Side-chain chemistry at a nanobody interface with a bacterial nucleotidyltransferase

A surface that mixes hydrophobic side chains with charges and exposed backbone poses a chemical problem: a binder must cover the nonpolar parts while replacing the water it strips from the polar ones. This site on a bacterial nucleotidyltransferase was such a surface, with valines lying among acidic and basic residues, loops and the edge of a strand. All structures and outcomes here were computed, so each change in binding is a prediction rather than a measurement.

Target sequence: MERIPVDRLVEICRAHGTKSVALFGSVVRGDAGPDSDIDVLVEFGRPVGLLALVRLERELSEAMGRDVDLLTSDAISPHLRDEILRSRQVVYEATG

Starting nanobody: EVQLVESGGGLVQAGGSLRLSCVASGIDISHDLNAWYRQPPGNERDWVATIFRHLPNYADSVKGRFTVSRDNAKNTLYLQMNSLEPEDTATYYCWDVNYMIWGQGTLVTVSS

Predicted starting complex, target first:
């Protein structure tokens, strides 16, 4: 099984201007299979458009060798917000 | 052979402390996202704490009482558990997200 390069994921996100990066979902819960998506929650330092999100998601998926589902705080359904924020695993947070 | 092996579990009275260790062999965990989970008797596994580099994350139920850390020279993940409560009784597992590998578990029993 190929190693998921979380450090590479963080560096790509940083290069796109994110202020925080967290993982959530089945990969961090330990119930992911070989085909499971990597669920990533990001916060940007300034507003970004939908095309910027799609480009980042594609670049992450290519680098991870697995599909990445990219989510921002604004896009979280209110019904899922508490669960996602409670279970998320922050891997990068900008200082200052 | 790749494995994670937990130790340090046991029987402790409420208010007591334990330190769990998770020693990795066959992989280097020093750059990984590592987590502790616990499974109370008859229940599902619950997330406890996660560390990546120097950034820890904690479940609300353990925040302020538990501390996750890693000693990269020893390839070992730790969980310091203070102010233990009966609700902390569980089998504790370490998890490496990067390799998607679980340890075998170590049992912690907290008596009132």
């Amino acid at each position: 099984m190929e190693r998921i390069p979380v450090d590479r994921l963080v560096e790509i996100c940083r290069a796109h201007g994110t202020k925080s990066v967290a993982l959530f979902g089945s990969v961090v819960r330990g119930d992911a299979g070989p085909d499971s998506d990597i669920d990533v929650l990001v916060e940007f330092g300034r507003p970004v458009g939908l095309l910027a999100l799609v480009r980042l998601e594609r670049e992450l998926s290519e680098a991870m060798g697995r599909d990445v589902d990219l989510l921002t705080s604004d896009a979280i359904s209110p019904h899922l917000r508490d669960e996602i924020l409670r279970s998320r695993q922050v891997v990068y947070e900008a200082t200052g | 052979e790749v494995q994670l092996v937990e130790s340090g579990g046991g029987l402790v009275q409420a208010g007591g402390s334990l330190r769990l260790s998770c020693v990795a062999s066959g992989i280097d965990i020093s750059h990984d996202l590592n987590a502790w989970y616990r499974q109370p008797p008859g229940n599902e596994r619950d997330w406890v704490a996660t560390i990546f580099r120097h950034l820890p994350n904690y479940a609300d139920s353990v925040k302020g009482r538990f501390t996750v850390s890693r000693d990269n020279a020893k390839n070992t993940l730790y969980l310091q558990m203070n102010s233990l409560e009966p609700e902390d009784t569980a089998t504790y597992y370490c998890w490496d997200v990067n390799y998607m590998i679980w340890g075998q578990g170590t049992l912690v029993t907290v008596s009132s």

Residues are numbered sequentially along each chain, without an antibody numbering scheme. Initially, the binder's CDR2 lay against target Val6, Asp7 and the strand around Val90, while CDR3 met the target's N-terminus and, with the framework, its Val27 to Gly30. Each step altered the best design so far and was compared with it.

The first step, Tyr99→Gln in CDR3, was predicted to be advantageous and was carried forward. Tyrosine had rested on target Arg3, whereas glutamine lay against target Glu2. Binder Asn98 also switched its packing to Glu2 and gained a hydrogen bond to it. This may have outweighed the cost to binder Asp32, which lost its salt bridge with Arg3 and now sat near the like charge of Glu2.

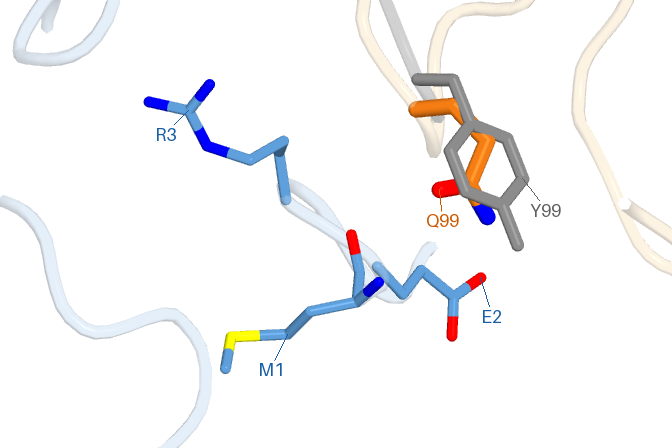
Tyr99→Gln beside target Met1, Glu2 and Arg3, with the old side chain in gray, the new one in orange and target residues in blue. Only one of the repeated predictions is pictured each time, with dashes for its possible hydrogen bonds; the text goes by what most predictions agree on, which may be fewer bonds.

With Phe52→Tyr, Arg53→His and Asn57→Gln together in CDR2, predicted affinity rose, and all were kept. Tyr52 preserved the ring's packing on target Val6, Val10 and Val91 and added a hydrogen bond to target Asp7. His53 also hydrogen-bonded to Asp7, giving up arginine's salt bridges with target Asp7 and Glu11 but escaping its proximity to target Arg14. Gln57, like asparagine, packed on target Gln89 and Val90 and bonded to the Val90 backbone. This step alone could not apportion the credit.

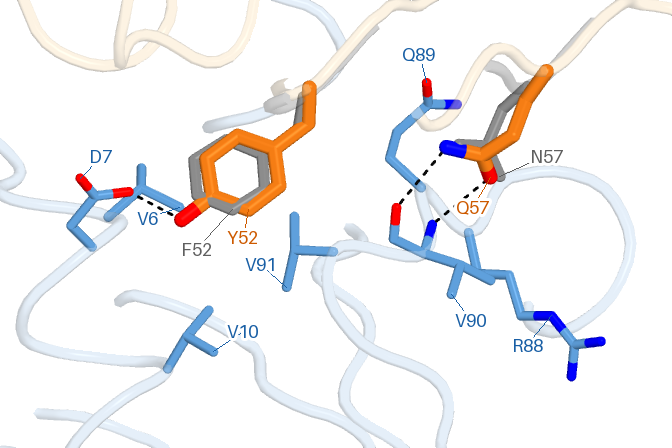
Phe52→Tyr and Asn57→Gln with target Val6, Asp7, Val10 and Arg88 to Val91.

The reversion Gln57→Asn was predicted to be damaging. Asparagine now only grazed target Arg88 to Val90 and made no backbone hydrogen bond. It had reached the strand before, so glutamine's extra methylene seemed to matter specifically in the revised CDR2.

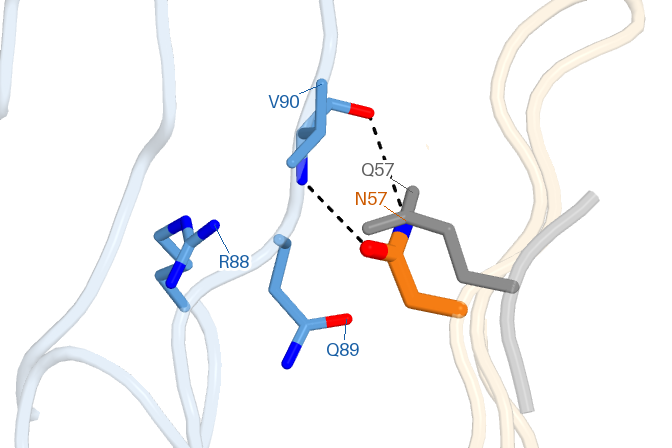
Gln57→Asn beside target Arg88, Gln89 and Val90.

Thr50→Tyr, also in CDR2, caused a large fall in predicted affinity. Threonine had hydrogen-bonded to target Gln89; tyrosine bonded instead to the backbone of target Val90. Binder Gln57 lost that same backbone bond, and binder Trp47 lost its bond to Gln89, suggesting that the ring displaced its neighbours from their partners.

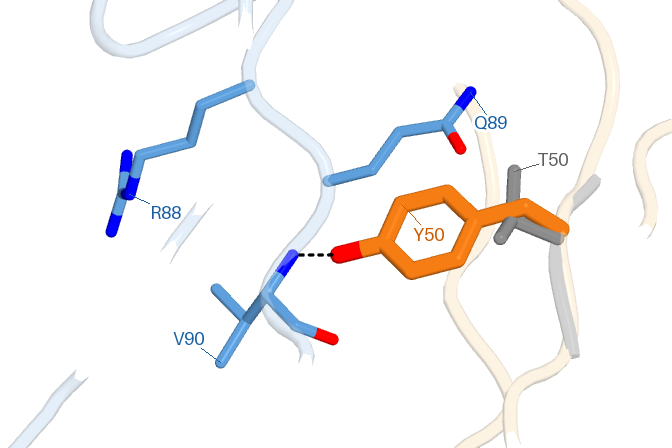
Thr50→Tyr beside target Arg88, Gln89 and Val90.

The combination of Thr50→Glu, Leu55→Gln and Asn98→Lys was predicted to be severely damaging. No reliable binding arrangement emerged, so the cause remained uncertain. The substitutions put a charge beside target Gln89, made a contact with target Val90 and Val91 polar, and removed an amide that had bonded to the target's N-terminal loop.

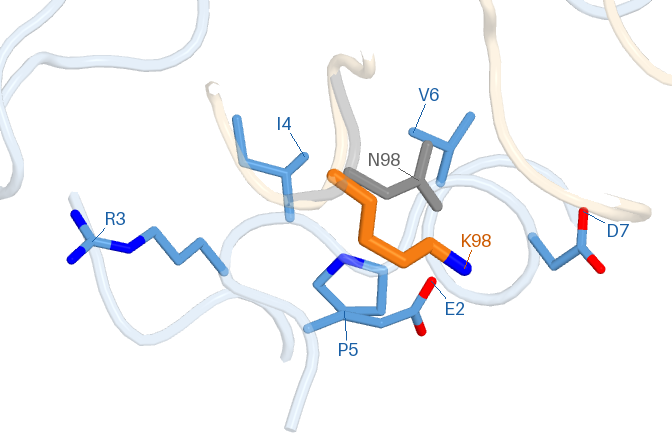
Asn98→Lys, laid onto the earlier design's pose, with target Glu2 to Asp7.

Leu33→Val in CDR1, with Tyr52→Ile and Leu55→Phe, lowered predicted affinity sharply. The complex could not be modelled with confidence. All the original residues had touched target Val91, and all their replacements were hydrophobic, so shape or the tyrosine's bond to target Asp7 may have mattered beyond hydrophobicity alone.

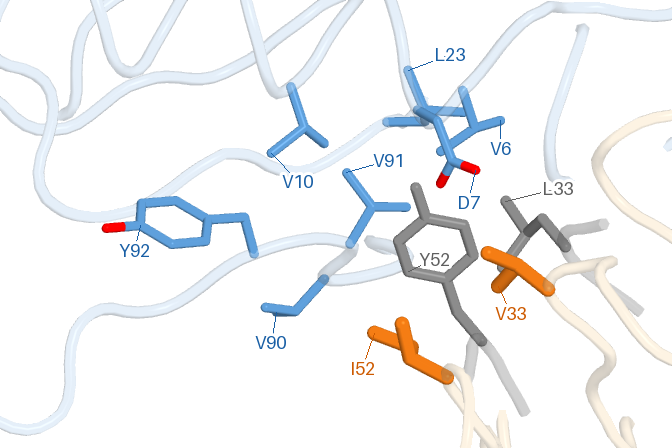
Tyr52→Ile and Leu33→Val with target Val6, Asp7, Val10, Leu23 and Val90 to Tyr92.

When Thr50→Asp, Tyr52→Lys and Gln99→Val were combined, predicted affinity fell steeply. The binder's placement was again uncertain. Charges had replaced the residues facing target Gln89 and the valine patch, and the polar neighbour of target Glu2 had become nonpolar, but these effects could not be separated.

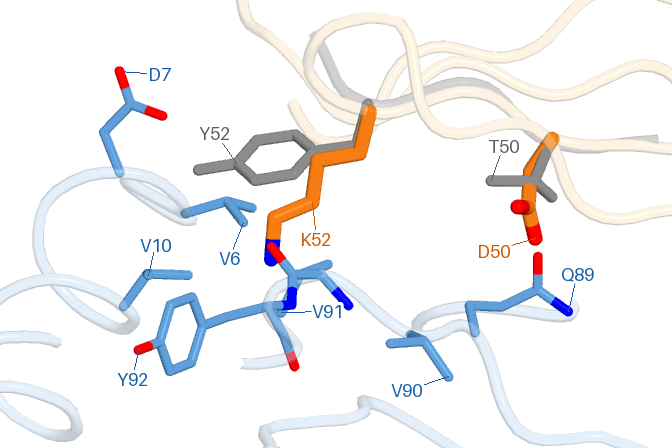
Tyr52→Lys and Thr50→Asp, laid onto the earlier design's pose, with target Val6, Asp7, Val10 and Gln89 to Tyr92.

Leu55→Met was predicted to be tolerated, with essentially no change. Methionine covered target Val90 and Val91 as leucine had, consistent with their similar size and nonpolar character. Leucine was retained.

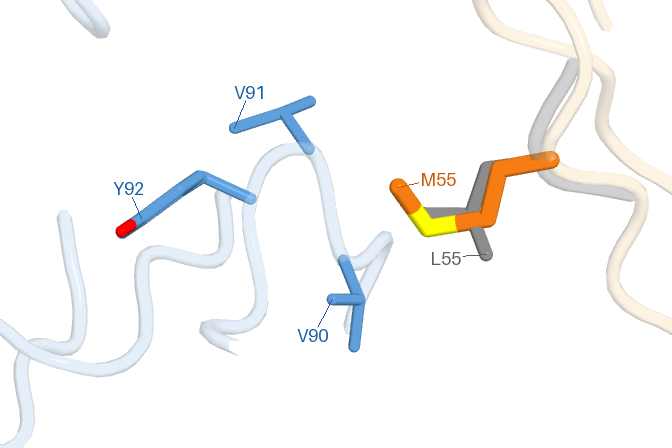
Leu55→Met beside target Val90, Val91 and Tyr92.

Asn34→Leu in CDR1 raised predicted affinity and joined the best design so far. Neither residue touched the target consistently, so the contacts did not explain the gain. Better packing within the nanobody was one possibility.

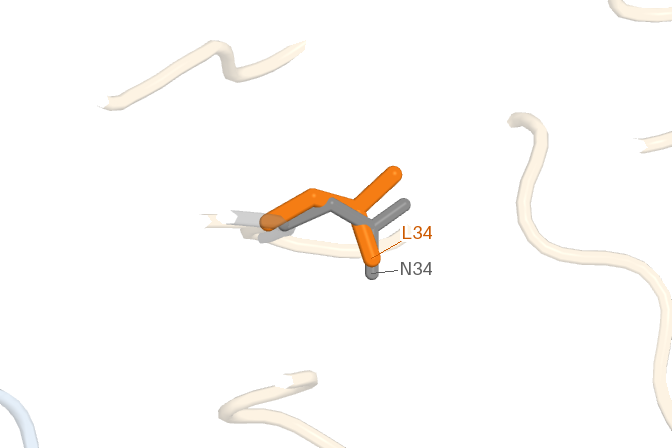
Asn34→Leu, with no target residue close enough to be drawn.

Together, Leu33→Ile, Tyr52→Lys and Leu55→Trp were predicted to be highly damaging. No dependable model of the complex resulted. The step changed the branching against target Val91, replaced the ring on the valine patch with a charge, and added bulk beside target Val90; any of these might have contributed.

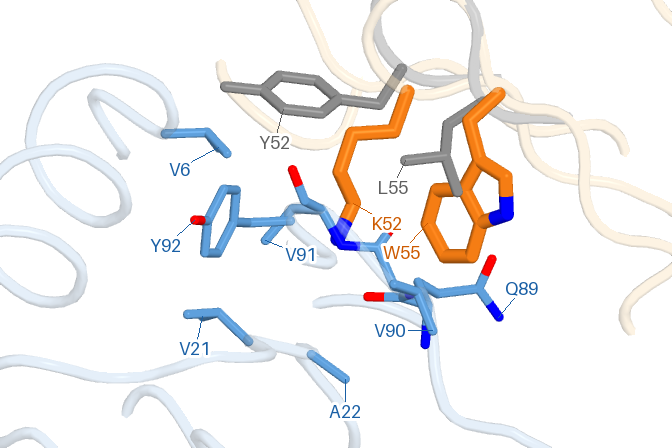
Tyr52→Lys and Leu55→Trp, laid onto the earlier design's pose, with target Val6, Val21, Ala22 and Gln89 to Tyr92.

Predicted affinity fell greatly with Asn98→Asp in CDR3. Aspartate formed a salt bridge with target Arg3, as binder Asp32 now did again. However, the hydrogen bond to target Glu2 disappeared, backbone bonding along the target loop was rearranged, and binder Gln99 and Met100 lost packing on that loop. An amide can donate hydrogen bonds where a carboxylate cannot, and the salt bridges apparently did not compensate.

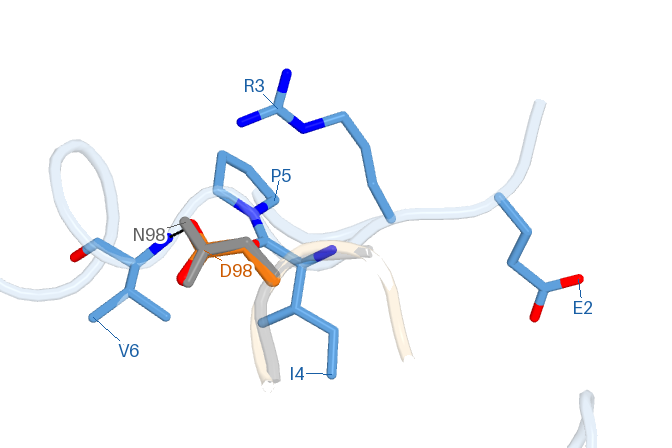
Asn98→Asp beside target Glu2, Arg3, Ile4, Pro5 and Val6.

Tyr52→Lys alone was predicted to be very damaging. No convincing pose was found, although lysine might in principle pair with target Asp7. Its flexible, charged chain was probably a poor cover for the target valines. This substitution could have sufficed to explain the losses in the earlier combinations containing it.

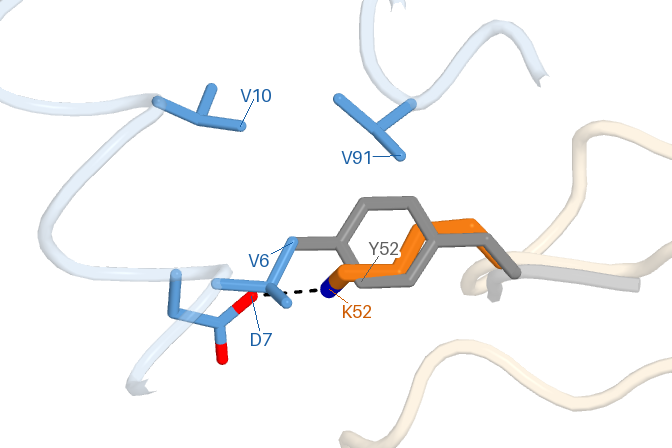
Tyr52→Lys with target Val6, Asp7, Val10 and Val91.

After Leu33→Phe, predicted affinity fell. Leucine had packed on target Val91, while phenylalanine also reached target Val6, Leu23 and Gln89. The broader contact did not explain the loss, though the ring may have crowded the space.

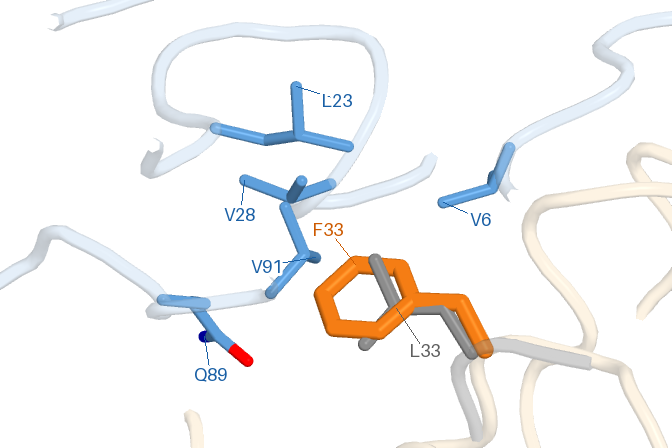
Leu33→Phe with target Val6, Leu23, Val28, Gln89 and Val91.

Tyr52→Asp brought a steep drop in predicted affinity. The short side chain scarcely reached target Val91 and left the other valines of the patch. Binder His31 and His53 lost their hydrogen bonds to target Asp7, and binder Trp95 its bond to the target Val28 backbone. Lost packing and repulsion from Asp7 probably both contributed.

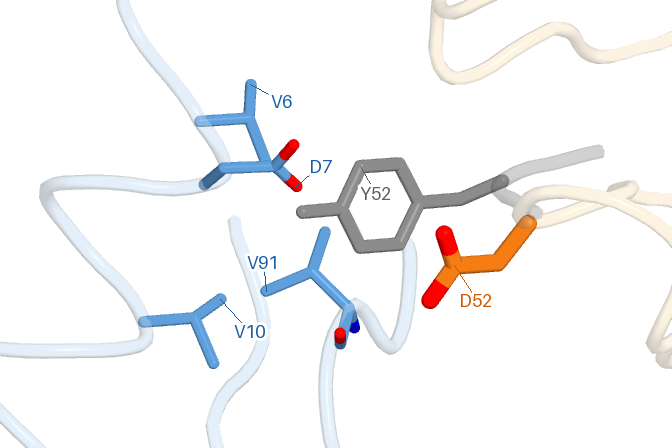
Tyr52→Asp with target Val6, Asp7, Val10 and Val91.

The substitution Thr50→His was predicted to be damaging. Like tyrosine, histidine exchanged the bond to target Gln89 for one to the target Val90 backbone, and binder Trp47 lost its hold on Gln89. Binder Gln57 kept its contacts, which may explain why the penalty was milder than with the larger ring.

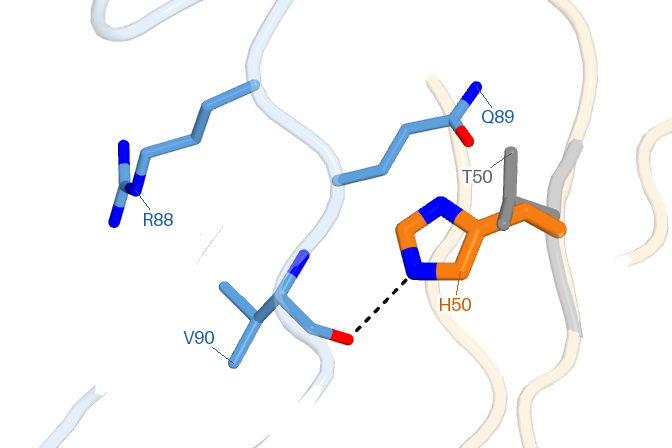
Thr50→His beside target Arg88, Gln89 and Val90.

For Tyr52→Arg, the predicted fall in affinity was large. Arginine formed a salt bridge with target Asp7 and both packed on target Val91 and bonded to its backbone, but it abandoned target Val6 and Val10. Binder His31 lost its bond to Asp7, and binder Trp95 its bond to the target Val28 backbone. Charge pairing seemingly could not replace aromatic coverage.

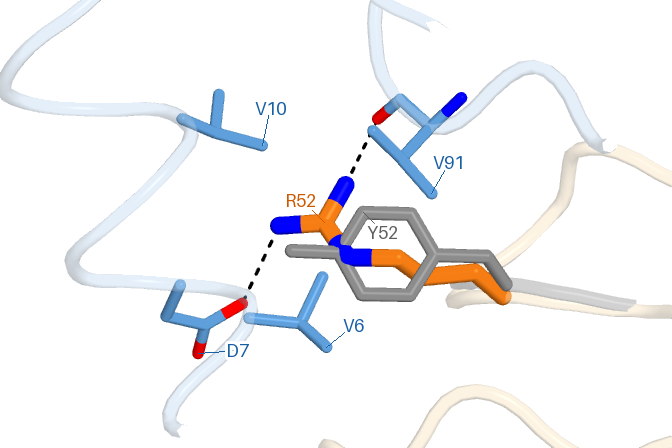
Tyr52→Arg with target Val6, Asp7, Val10 and Val91.

The best design overall carried Asn34→Leu, Phe52→Tyr, Arg53→His, Asn57→Gln and Tyr99→Gln. It was predicted to bind far better than the starting nanobody, and its interface was modelled with confidence.

Final nanobody: EVQLVESGGGLVQAGGSLRLSCVASGIDISHDLLAWYRQPPGNERDWVATIYHHLPQYADSVKGRFTVSRDNAKNTLYLQMNSLEPEDTATYYCWDVNQMIWGQGTLVTVSS

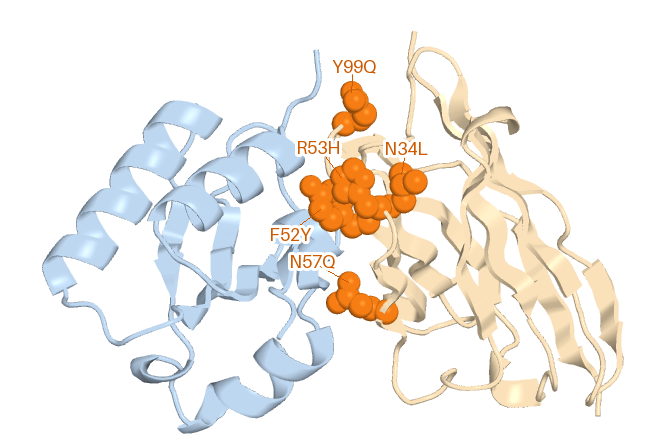
The whole final complex, with the target in pale blue, the binder in pale orange and side chains that differ from the start as orange spheres.

The predictions favoured an aromatic residue at binder position 52, where tyrosine covered target Val6, Val10 and Val91 and joined binder His31 and His53 in bonding to target Asp7. Along the target's Gln89 to Val91, they favoured a small hydroxyl side chain at binder position 50, glutamine at 57, leucine at 33 and leucine or methionine at 55. At the target's N-terminal loop they preferred neutral amides, binder Asn98 and Gln99, and away from the interface, binder Leu34. Binder Tyr37, Trp95 and Trp102 bonded to the target backbone between Val27 and Gly30, but were never varied. The predictions argued against a charge of either sign at binder position 52, rings at 33 or 50, and aspartate at 98, even where these offered a new salt bridge or broader contact.